Designing a Minibinder Against a Streptomyces Protein, One Variant at a Time

The target is a DUF2690 domain-containing protein from Streptomyces.

Target sequence: MAAVAAAVVIAALSVRGPGTGQPTSLASPGLDPAPGCQGKACDGKDPDHMFCGLPGRVDSLGPQHRTGTGASVEFRYSKECAAAWGRIWHSKVGDAIEVSAPGDRPRRVVIRDTADTGVYRFTPMVGGPDRTNLRLCFIPAGGTGRECFDS

Starting minibinder: MEKFIVKAYDKNGKLIFEIIIIAYSKGAKKRVEEIIAKVVEKASSNPDSVDELLHDLRLYLKLYGIKFSLTLRYQ

Predicted complex (target, then binder):
């Protein structure tokens, strides 16, 4: 049995336009937008709206966790924003996650729409956290069977 | 409206999946090409799940205000 871990080689191709041989000058994408917040100023803000979750600005903080209902959850951390948040995918309507630092209110997202069950959803950020002292809790739809993970 | 296809292959050259991007915004072709190049470059350097690739495409398309649809097709 070849259960090969996929080594995905990705080749991007645009559809050929009507065509000239050279594309019109592309503006270089330039730098990504500056982060919209840093540290405590990120508290309660959306990581995508603040440009904290752009490729290269965010990494996993610790492992992914598979919940008892089949959802996947993990901590995310942005060095540029000095902020952390939770990520959930493979969820069901009614599922929620919360991320918290000691003494602070949890930051929570609830999956409310079927369209959201097949994509990543994020909690609002915890700004300026101690990365070694965070808790991520999964609350399945219906509220029974809460699972918590420490960073 | 413009159509773009991102193709992913295994190491033997077999097509695994396609992401079909339809961009409805006028004049967006150049920007979509730039977005695809940036996202594919990251994915090629640090292979992630298809979920990450889709998320990064959506993030940049929304960032630049491009109306779009994405379709994932497995082979």
């Amino acid at each position: 049995m070849a259960a090969v871990a996929a080594a995905v080689v990705i080749a991007a191709l645009s559809v050929r336009g009507p065509g000239t041989g050279q594309p019109t000058s592309l503006a270089s994408p330039g730098l990504d937008p500056a982060p919209g917040c840093q540290g405590k100023a990120c508290d309660g803000k959306d990581p995508d709206h603040m440009f904290c979750g752009l490729p290269g600005r965010v990494d996993s903080l610790g492992p992914q966790h598979r919940t008892g209902t089949g959802a996947s959850v993990e901590f995310r951390y942005s060095k540029e924003c000095a902020a952390a948040w939770g990520r959930i995918w493979h969820s069901k309507v009614g599922d929620a996650i919360e991320v918290s630092a000691p003494g602070d209110r949890p930051r929570r997202v609830v999956i409310r729409d079927t369209a959201d069950t097949g994509v990543y959803r994020f909690t609002p950020m915890v700004g300026g956290p101690d990365r070694t002292n965070l808790r991520l809790c999964f609350i399945p739809a219906g509220g029974t069977g809460r699972e918590c993970f420490d960073s | 409206m413009e159509k773009f296809i991102v193709k992913a292959y295994d190491k033997n050259g077999k097509l695994i999946f396609e992401i079909i991007i339809i961009a409805y915004s006028k004049g967006a072709k150049k920007r979509v090409e730039e977005i695809i190049a940036k996202v594919v470059e990251k994915a090629s350097s640090n292979p992630d799940s298809v979920d990450e690739l889709l998320h990064d495409l959506r993030l940049y398309l929304k960032l630049y205000g491009i109306k779009f649809s994405l379709t994932l097709r497995y082979q």

Every structure, contact and binding effect described here was computed, not measured in a laboratory.

1. The first variant carried two mutations, Ile16Leu in the binder's second strand and Asp48Asn in its second helix, and was compared with the starting design, which served as the first baseline. Predicted affinity was essentially unchanged, so the baseline stayed. Ile16 had only grazed the target's Val8, and Leu16 made no lasting contact. Residue 48 touched nothing consistently before or after. The variant also lost binder Val40's contact with the target's Ile10 and Glu52's hydrogen bond to Tyr120, yet neither loss registered in the ranking. Swapping residues that did little at the interface probably left little to gain or lose.

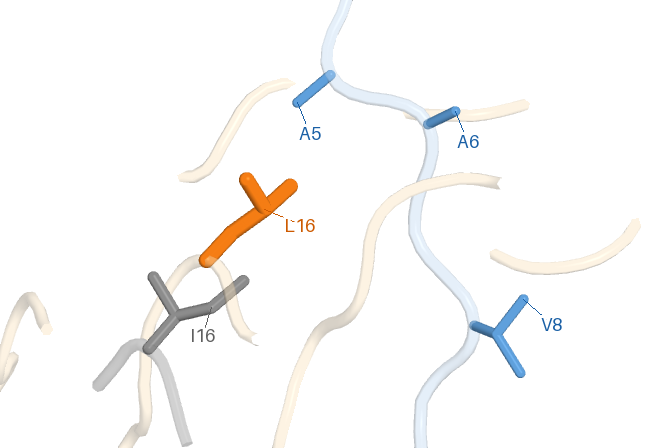
Close-up of Ile16Leu beside the target's Ala5, Ala6 and Val8, with the old side chain in gray, the new one in orange and the target residues in blue. Here and below, any dashes link polar atoms that lie close in one sampled model; the discussion ignores those that don't recur across predictions.

2. Next came a single mutation, Lys7Leu, in the binder's first strand. It ranked level with the baseline, which was retained. Lys7 had paired through its backbone with the target's Ala11 while its side chain lay against Leu13. In the variant the binder settled somewhat differently, and the backbone of Leu7 paired with the target's Ala7 instead. Because a backbone hydrogen bond does not need a particular side chain, exchanging a charged residue for a greasy one may have mattered little here.

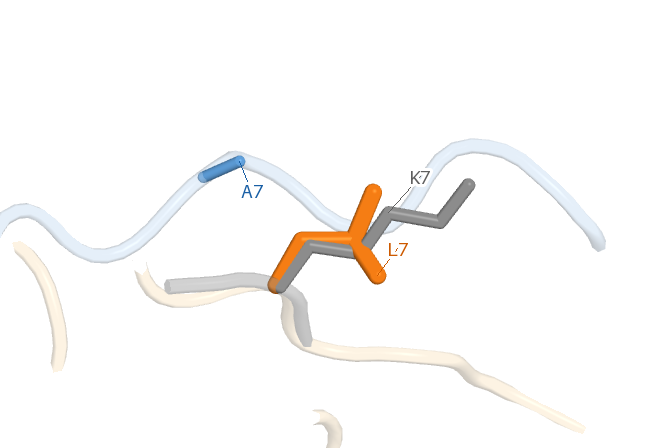
Close-up of Lys7Leu near the target's Ala7, with the old binder laid onto the new pose.

3. This variant combined Lys3Arg, in the first strand, with Tyr60His, in the second helix. It was predicted to bind far more weakly, and neither mutation was kept. In the baseline, Lys3 rested on the target's Val15, while Tyr60 lay against Asp32, Leu54 and Pro55 and hydrogen-bonded to Asp32. The variant gave no reliably placed complex, so its new contacts cannot be read. Lys3Arg preserved the positive charge, whereas Tyr60His replaced a large aromatic side chain with a smaller, more polar one. That makes position 60 the likelier source of trouble, though the pair was not separated.

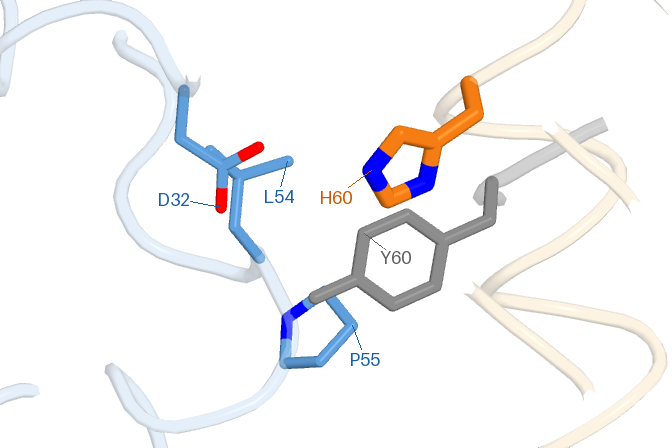
Close-up of Tyr60His with the target's Asp32, Leu54 and Pro55.

4. Two aromatic residues were exchanged together: Phe4Tyr in the first strand and Tyr64His in the second helix. The variant came out ahead in the prediction, and both mutations were carried into a new baseline. Phe4 had sat against the target's Ser14; Tyr4 lay against Gly17 and Pro18. Tyr64 had made no steady contact, but His64 reached the target's Leu31, touching it and hydrogen-bonding to its backbone. The first strand also formed new backbone pairings, Ile5 with Arg16 and Lys7 with Ser14. The polar ring of His64 plausibly helped by adding a hydrogen bond, but the gain belongs to the pair.

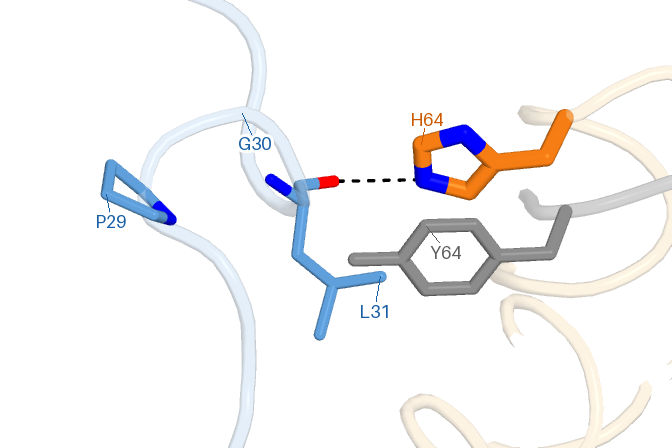
Close-up of Tyr64His with the target's Pro29, Gly30 and Leu31.

5. A single mutation followed, Asp51Phe, in the middle of the second helix. Predicted affinity rose, and Phe51 joined the baseline. Asp51 had touched only the target's Tyr120. Phe51 covered Trp89, His90, Gly118, Val119 and Tyr120, and nearby Asp48 gained a hydrogen bond to Trp89. Some contacts disappeared, including the salt bridge between binder Glu52 and the target's Arg76. A large nonpolar ring probably suited this aromatic-rich surface better than a small charged group, and here the improvement can be assigned to one mutation.

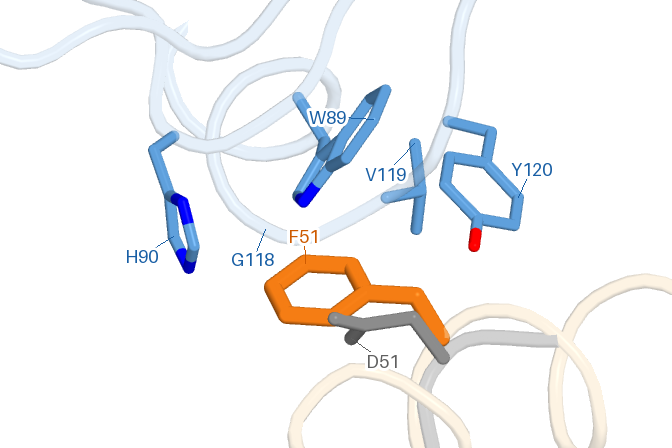
Close-up of Asp51Phe with the target's Trp89, His90, Gly118, Val119 and Tyr120.

6. Tyr60Phe and His64Arg were then made together, both in the second helix. This variant ranked far lower, so Tyr60 and His64 remained. Tyr60 had been in contact with the target's Leu31, Asp32, Leu54 and Pro55 and had hydrogen-bonded to Asp32; His64 had held Leu31, partly through its backbone. No dependable pose emerged for the variant. Phenylalanine keeps the aromatic ring but lacks the hydroxyl group, so losing the hydrogen bond to Asp32 may have contributed. The arginine may have done harm too, and this test cannot divide the blame.

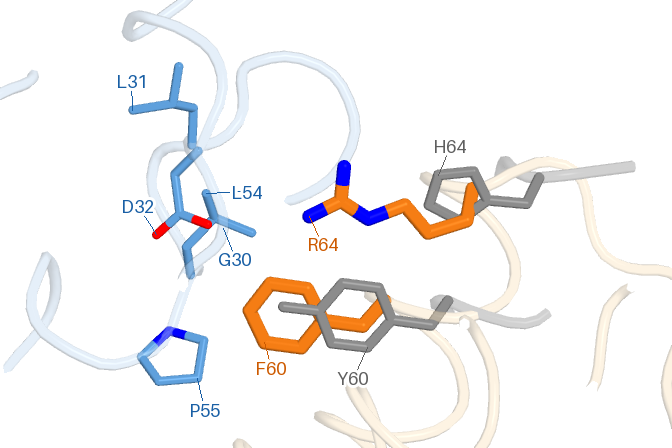
Close-up of Tyr60Phe and His64Arg with the target's Gly30, Leu31, Asp32, Leu54 and Pro55.

7. Glu52Asp and Leu63Tyr, again both in the second helix, made up the next variant. It was predicted to bind more tightly than the baseline and replaced it, with both mutations carried forward. Glu52 had only brushed the target's Tyr120, whereas the shorter Asp52 lay against it and formed a hydrogen bond. Tyr63 kept Leu63's contacts with the target's Pro33 and Phe51, and binder Leu59 also came to rest on that Phe51. Meanwhile the binder shifted, giving up Ile5's pairing with Arg16 and the contacts of Glu2 and Tyr4 at Pro18 and Gly17. An aromatic side chain at 63 seems a reasonable partner for proline and phenylalanine, but the two mutations share the credit.

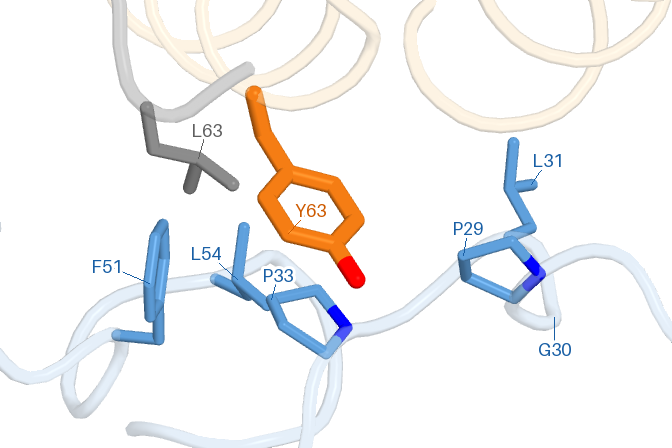
Close-up of Leu63Tyr with the target's Pro29, Gly30, Leu31, Pro33, Phe51 and Leu54.

8. Asp52Asn and Leu54Met were tested together in the second helix. The variant came out behind in the prediction, and the baseline was unchanged. Asn52 kept the contact and hydrogen bond with the target's Tyr120 and even added a hydrogen bond to Arg87. Leu54 had made only a faint contact with Gly118, which Met54 did not hold. Binder Glu34 gained hydrogen bonds to Ser28, while His55 lost its contact with Tyr120. On balance, these contacts do not explain the drop. One possibility is that neutral asparagine suited the neighborhood of positively charged Arg87 less well than aspartate.

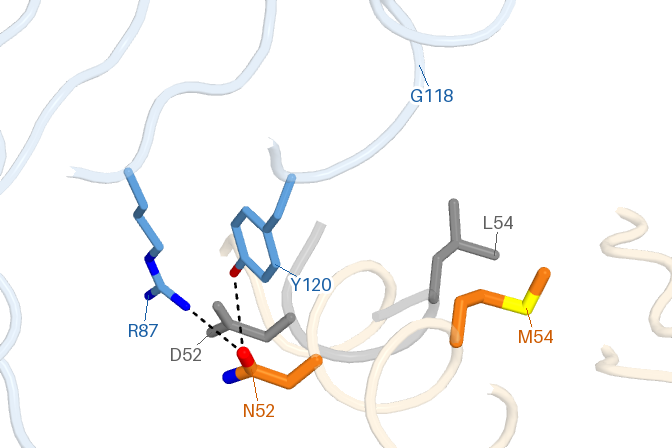
Close-up of Asp52Asn and Leu54Met with the target's Arg87, Gly118 and Tyr120.

9. The next pair was Tyr4Ala, in the first strand, and Ile35Gln, in the first helix. Predicted affinity fell sharply, and both original residues stayed. Tyr4 by then lay against the target's Ser14, and Ile35 made slight contact with Leu31. The model could not place the variant with confidence, leaving no new contacts to compare. Alanine removes nearly all of tyrosine's bulk, which may have cost the strand its hold, but Ile35Gln also exchanged a greasy residue for a polar one.

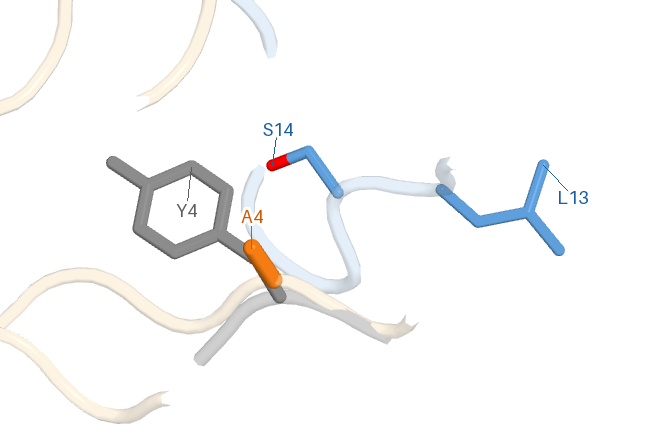
Close-up of Tyr4Ala with the target's Leu13 and Ser14, the variant laid onto the earlier design's pose.

10. Ser49Asp and Phe51Asp placed two acidic residues in the second helix. The variant was predicted to bind much more weakly, and the baseline held. Asp51 kept contact with the target's Tyr120 but lost Trp89, His90, Gly118 and Val119, and Asp48 lost its hydrogen bond to Trp89. Ser49's faint touches on Val8 and Ile10 also vanished. Losing the nonpolar ring at 51 is a likely cause, in keeping with the gain when Phe51 was introduced alone, although Ser49Asp may have added to the damage.

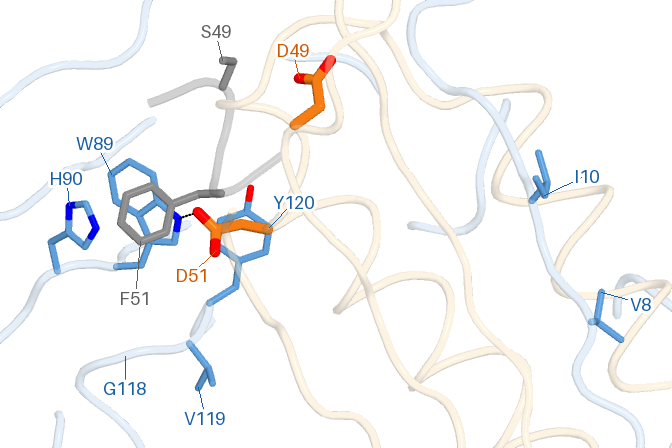
Close-up of Phe51Asp and Ser49Asp with the target's Val8, Ile10, Trp89, His90, Gly118, Val119 and Tyr120.

11. Lys42Thr, in the first helix, was paired with Ala43Val, in the loop that follows. No real change in predicted affinity resulted, and neither mutation was adopted. Thr42 still touched the target's Pro55, as Lys42 had. Ala43 had made a marginal contact with Ile10 that Val43 did not keep. The binder moved, and Lys38 lost its salt bridge with the target's Asp32, without a visible penalty. Contact with a nonpolar proline may simply not require lysine's charge.

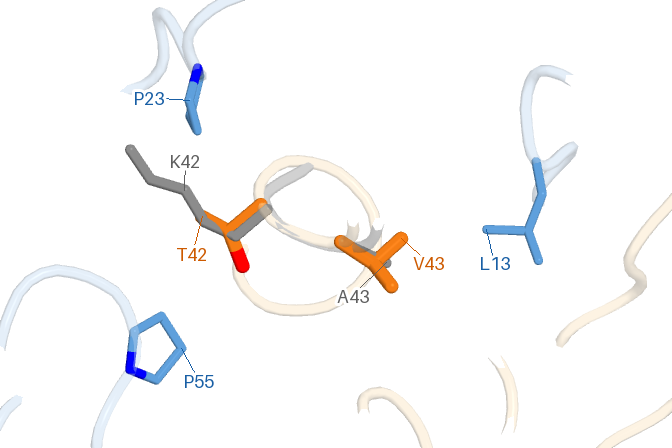
Close-up of Lys42Thr and Ala43Val with the target's Leu13, Pro23 and Pro55, the old binder laid onto the new pose.

12. Two aspartates in the second helix were lengthened by one carbon each, Asp48Glu and Asp56Glu. The variant ranked lower, so both aspartates remained. Glu48 retained the hydrogen bonds to the target's Trp89 and His90 and gained closer contact with His90; Glu56 still lay against Pro55. The listed contacts therefore do not account for the loss. Since charge was preserved, the extra length may have been what fitted poorly as the binder shifted, but the test does not show at which position.

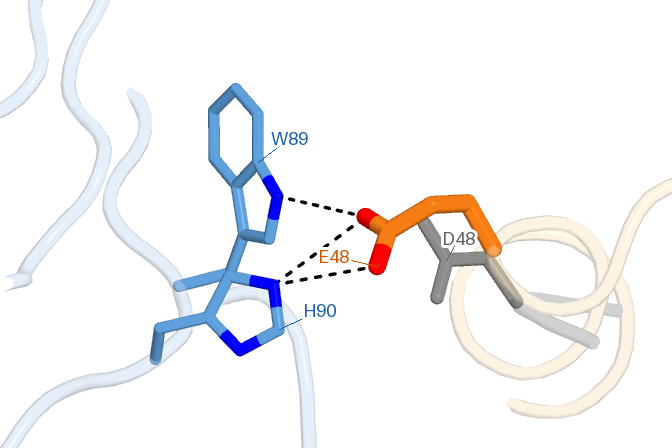
Close-up of Asp48Glu with the target's Trp89 and His90.

13. Glu2Pro, at the start of the first strand, was combined with Ala43Val in the loop. It came out even with the baseline, which continued unchanged. Glu2 had skimmed the target's Arg16, while Pro2 settled against Pro18. Val43 exchanged a marginal touch on Ile10 for one on Leu13. These were small trades at the edge of the interface, which probably explains why the prediction hardly moved.

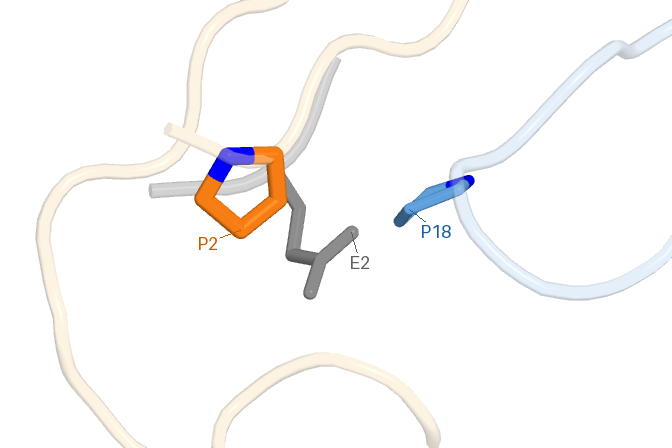
Close-up of Glu2Pro with the target's Pro18, the old binder laid onto the new pose.

14. Ile5Phe, in the first strand, was made with Lys30Leu, in the first helix. Predicted affinity neither rose nor fell appreciably, and the baseline was kept. Phe5 preserved the backbone hydrogen bond with the target's Leu13 and added side-chain contact with Val15. Residue 30 had no steady contact in either form. The larger side chain at 5 evidently brought no predicted benefit, perhaps because the backbone pairing mattered more.

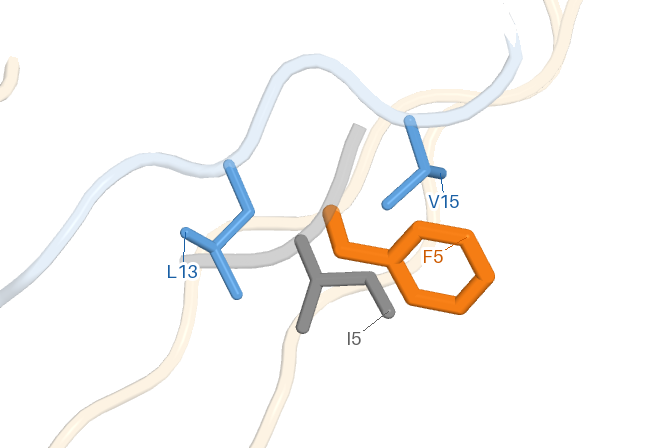
Close-up of Ile5Phe with the target's Leu13 and Val15.

15. Phe51Arg and Tyr63His changed two aromatic positions in the second helix. The variant ranked far below the baseline, and both aromatic residues stayed. Arg51 still touched the target's Trp89, His90 and Tyr120 and gained a hydrogen bond to His90, but it lost Gly118 and Val119. His63 kept the contacts with Pro33 and the target's Phe51. Asp48 lost its hydrogen bond to Trp89, and the first strand's pairings shifted. A charged, flexible side chain probably could not replace the nonpolar ring at 51, though Tyr63His may have contributed.

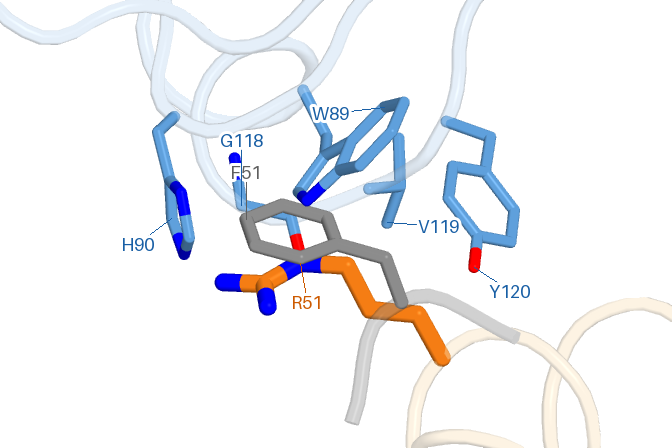
Close-up of Phe51Arg with the target's Trp89, His90, Gly118, Val119 and Tyr120.

16. Lys11Glu, in a loop near the first strand, accompanied Tyr60His in the second helix. Predicted affinity decreased by a large margin, and neither mutation was retained. Lys11 had rested on the target's Ala7, which Glu11 scarcely reached. His60 kept only Leu54, losing Leu31, Pro55 and Asp32 along with the hydrogen bond to Asp32. Lys42 also came away from Pro55. The smaller ring of histidine likely could not span what tyrosine had covered, but the charge reversal at 11 remains a possible contributor.

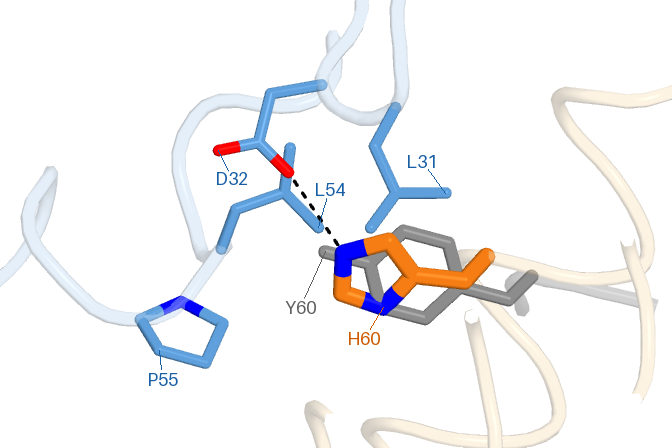
Close-up of Tyr60His with the target's Leu31, Asp32, Leu54 and Pro55.

17. Ser45Leu was made alone, in the loop between the two helices. The prediction put it on a par with the baseline, so Ser45 stayed. Ser45 had formed a backbone hydrogen bond with the target's Val8. Leu45 lost it and made only glancing contact with Ala6, Ala7 and Val8. Those light nonpolar touches may have offset the missing bond.

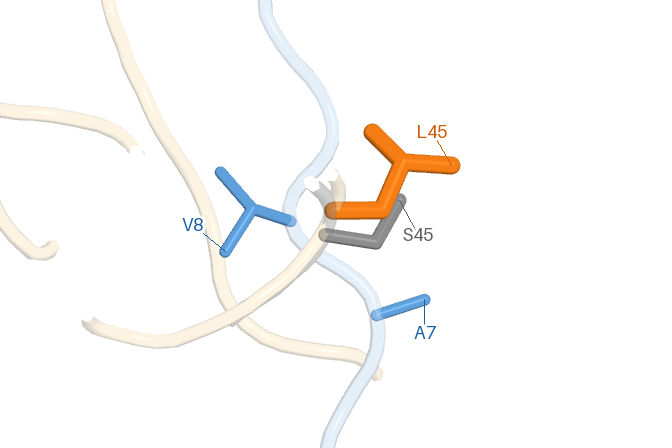
Close-up of Ser45Leu with the target's Ala7 and Val8.

The best design overall was therefore the variant from paragraph 7, which carried Phe4Tyr, Asp51Phe, Glu52Asp, Leu63Tyr and Tyr64His. It ranked far above the starting design in the prediction.

Final minibinder: MEKYIVKAYDKNGKLIFEIIIIAYSKGAKKRVEEIIAKVVEKASSNPDSVFDLLHDLRLYLKYHGIKFSLTLRYQ

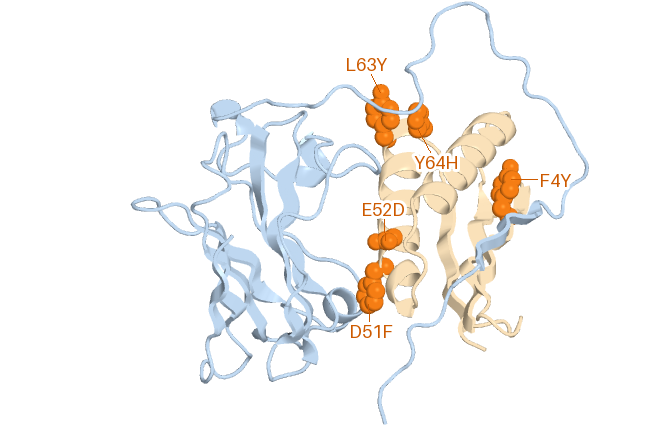
The whole final complex, with the target in pale blue, the binder in pale orange and the side chains that differ from the start shown as orange spheres.

What this target wants from a binder, as far as the predictions show, is a second helix with well-placed aromatic residues. The clearest case is position 51, where they favor a large nonpolar ring against the target's Trp89, His90, Gly118, Val119 and Tyr120. Phenylalanine helped there on its own, and variants with aspartate or arginine fell far behind. Position 60 appears to need tyrosine, which combines broad contact with a hydrogen bond to Asp32. Every variant that replaced it dropped steeply, though always with a second mutation present.

Support for the other positions is less direct. The predictions favor tyrosine at 4 with histidine at 64, and aspartate at 52 with tyrosine at 63, but each pair arrived together. At 48, aspartate looks preferable to glutamate, again from a paired test. The first strand mainly contributes backbone pairing and tolerated several side-chain changes, as did the loop at 43 and 45, so these are less promising places to seek gains.

The predictions advise against putting charge at 51, trimming Tyr60, or cutting Tyr4 down to alanine, with the last resting on a single paired test. They also caution against judging a mutation by one new hydrogen bond: Arg51 and Asn52 each gained one, yet their variants ranked lower.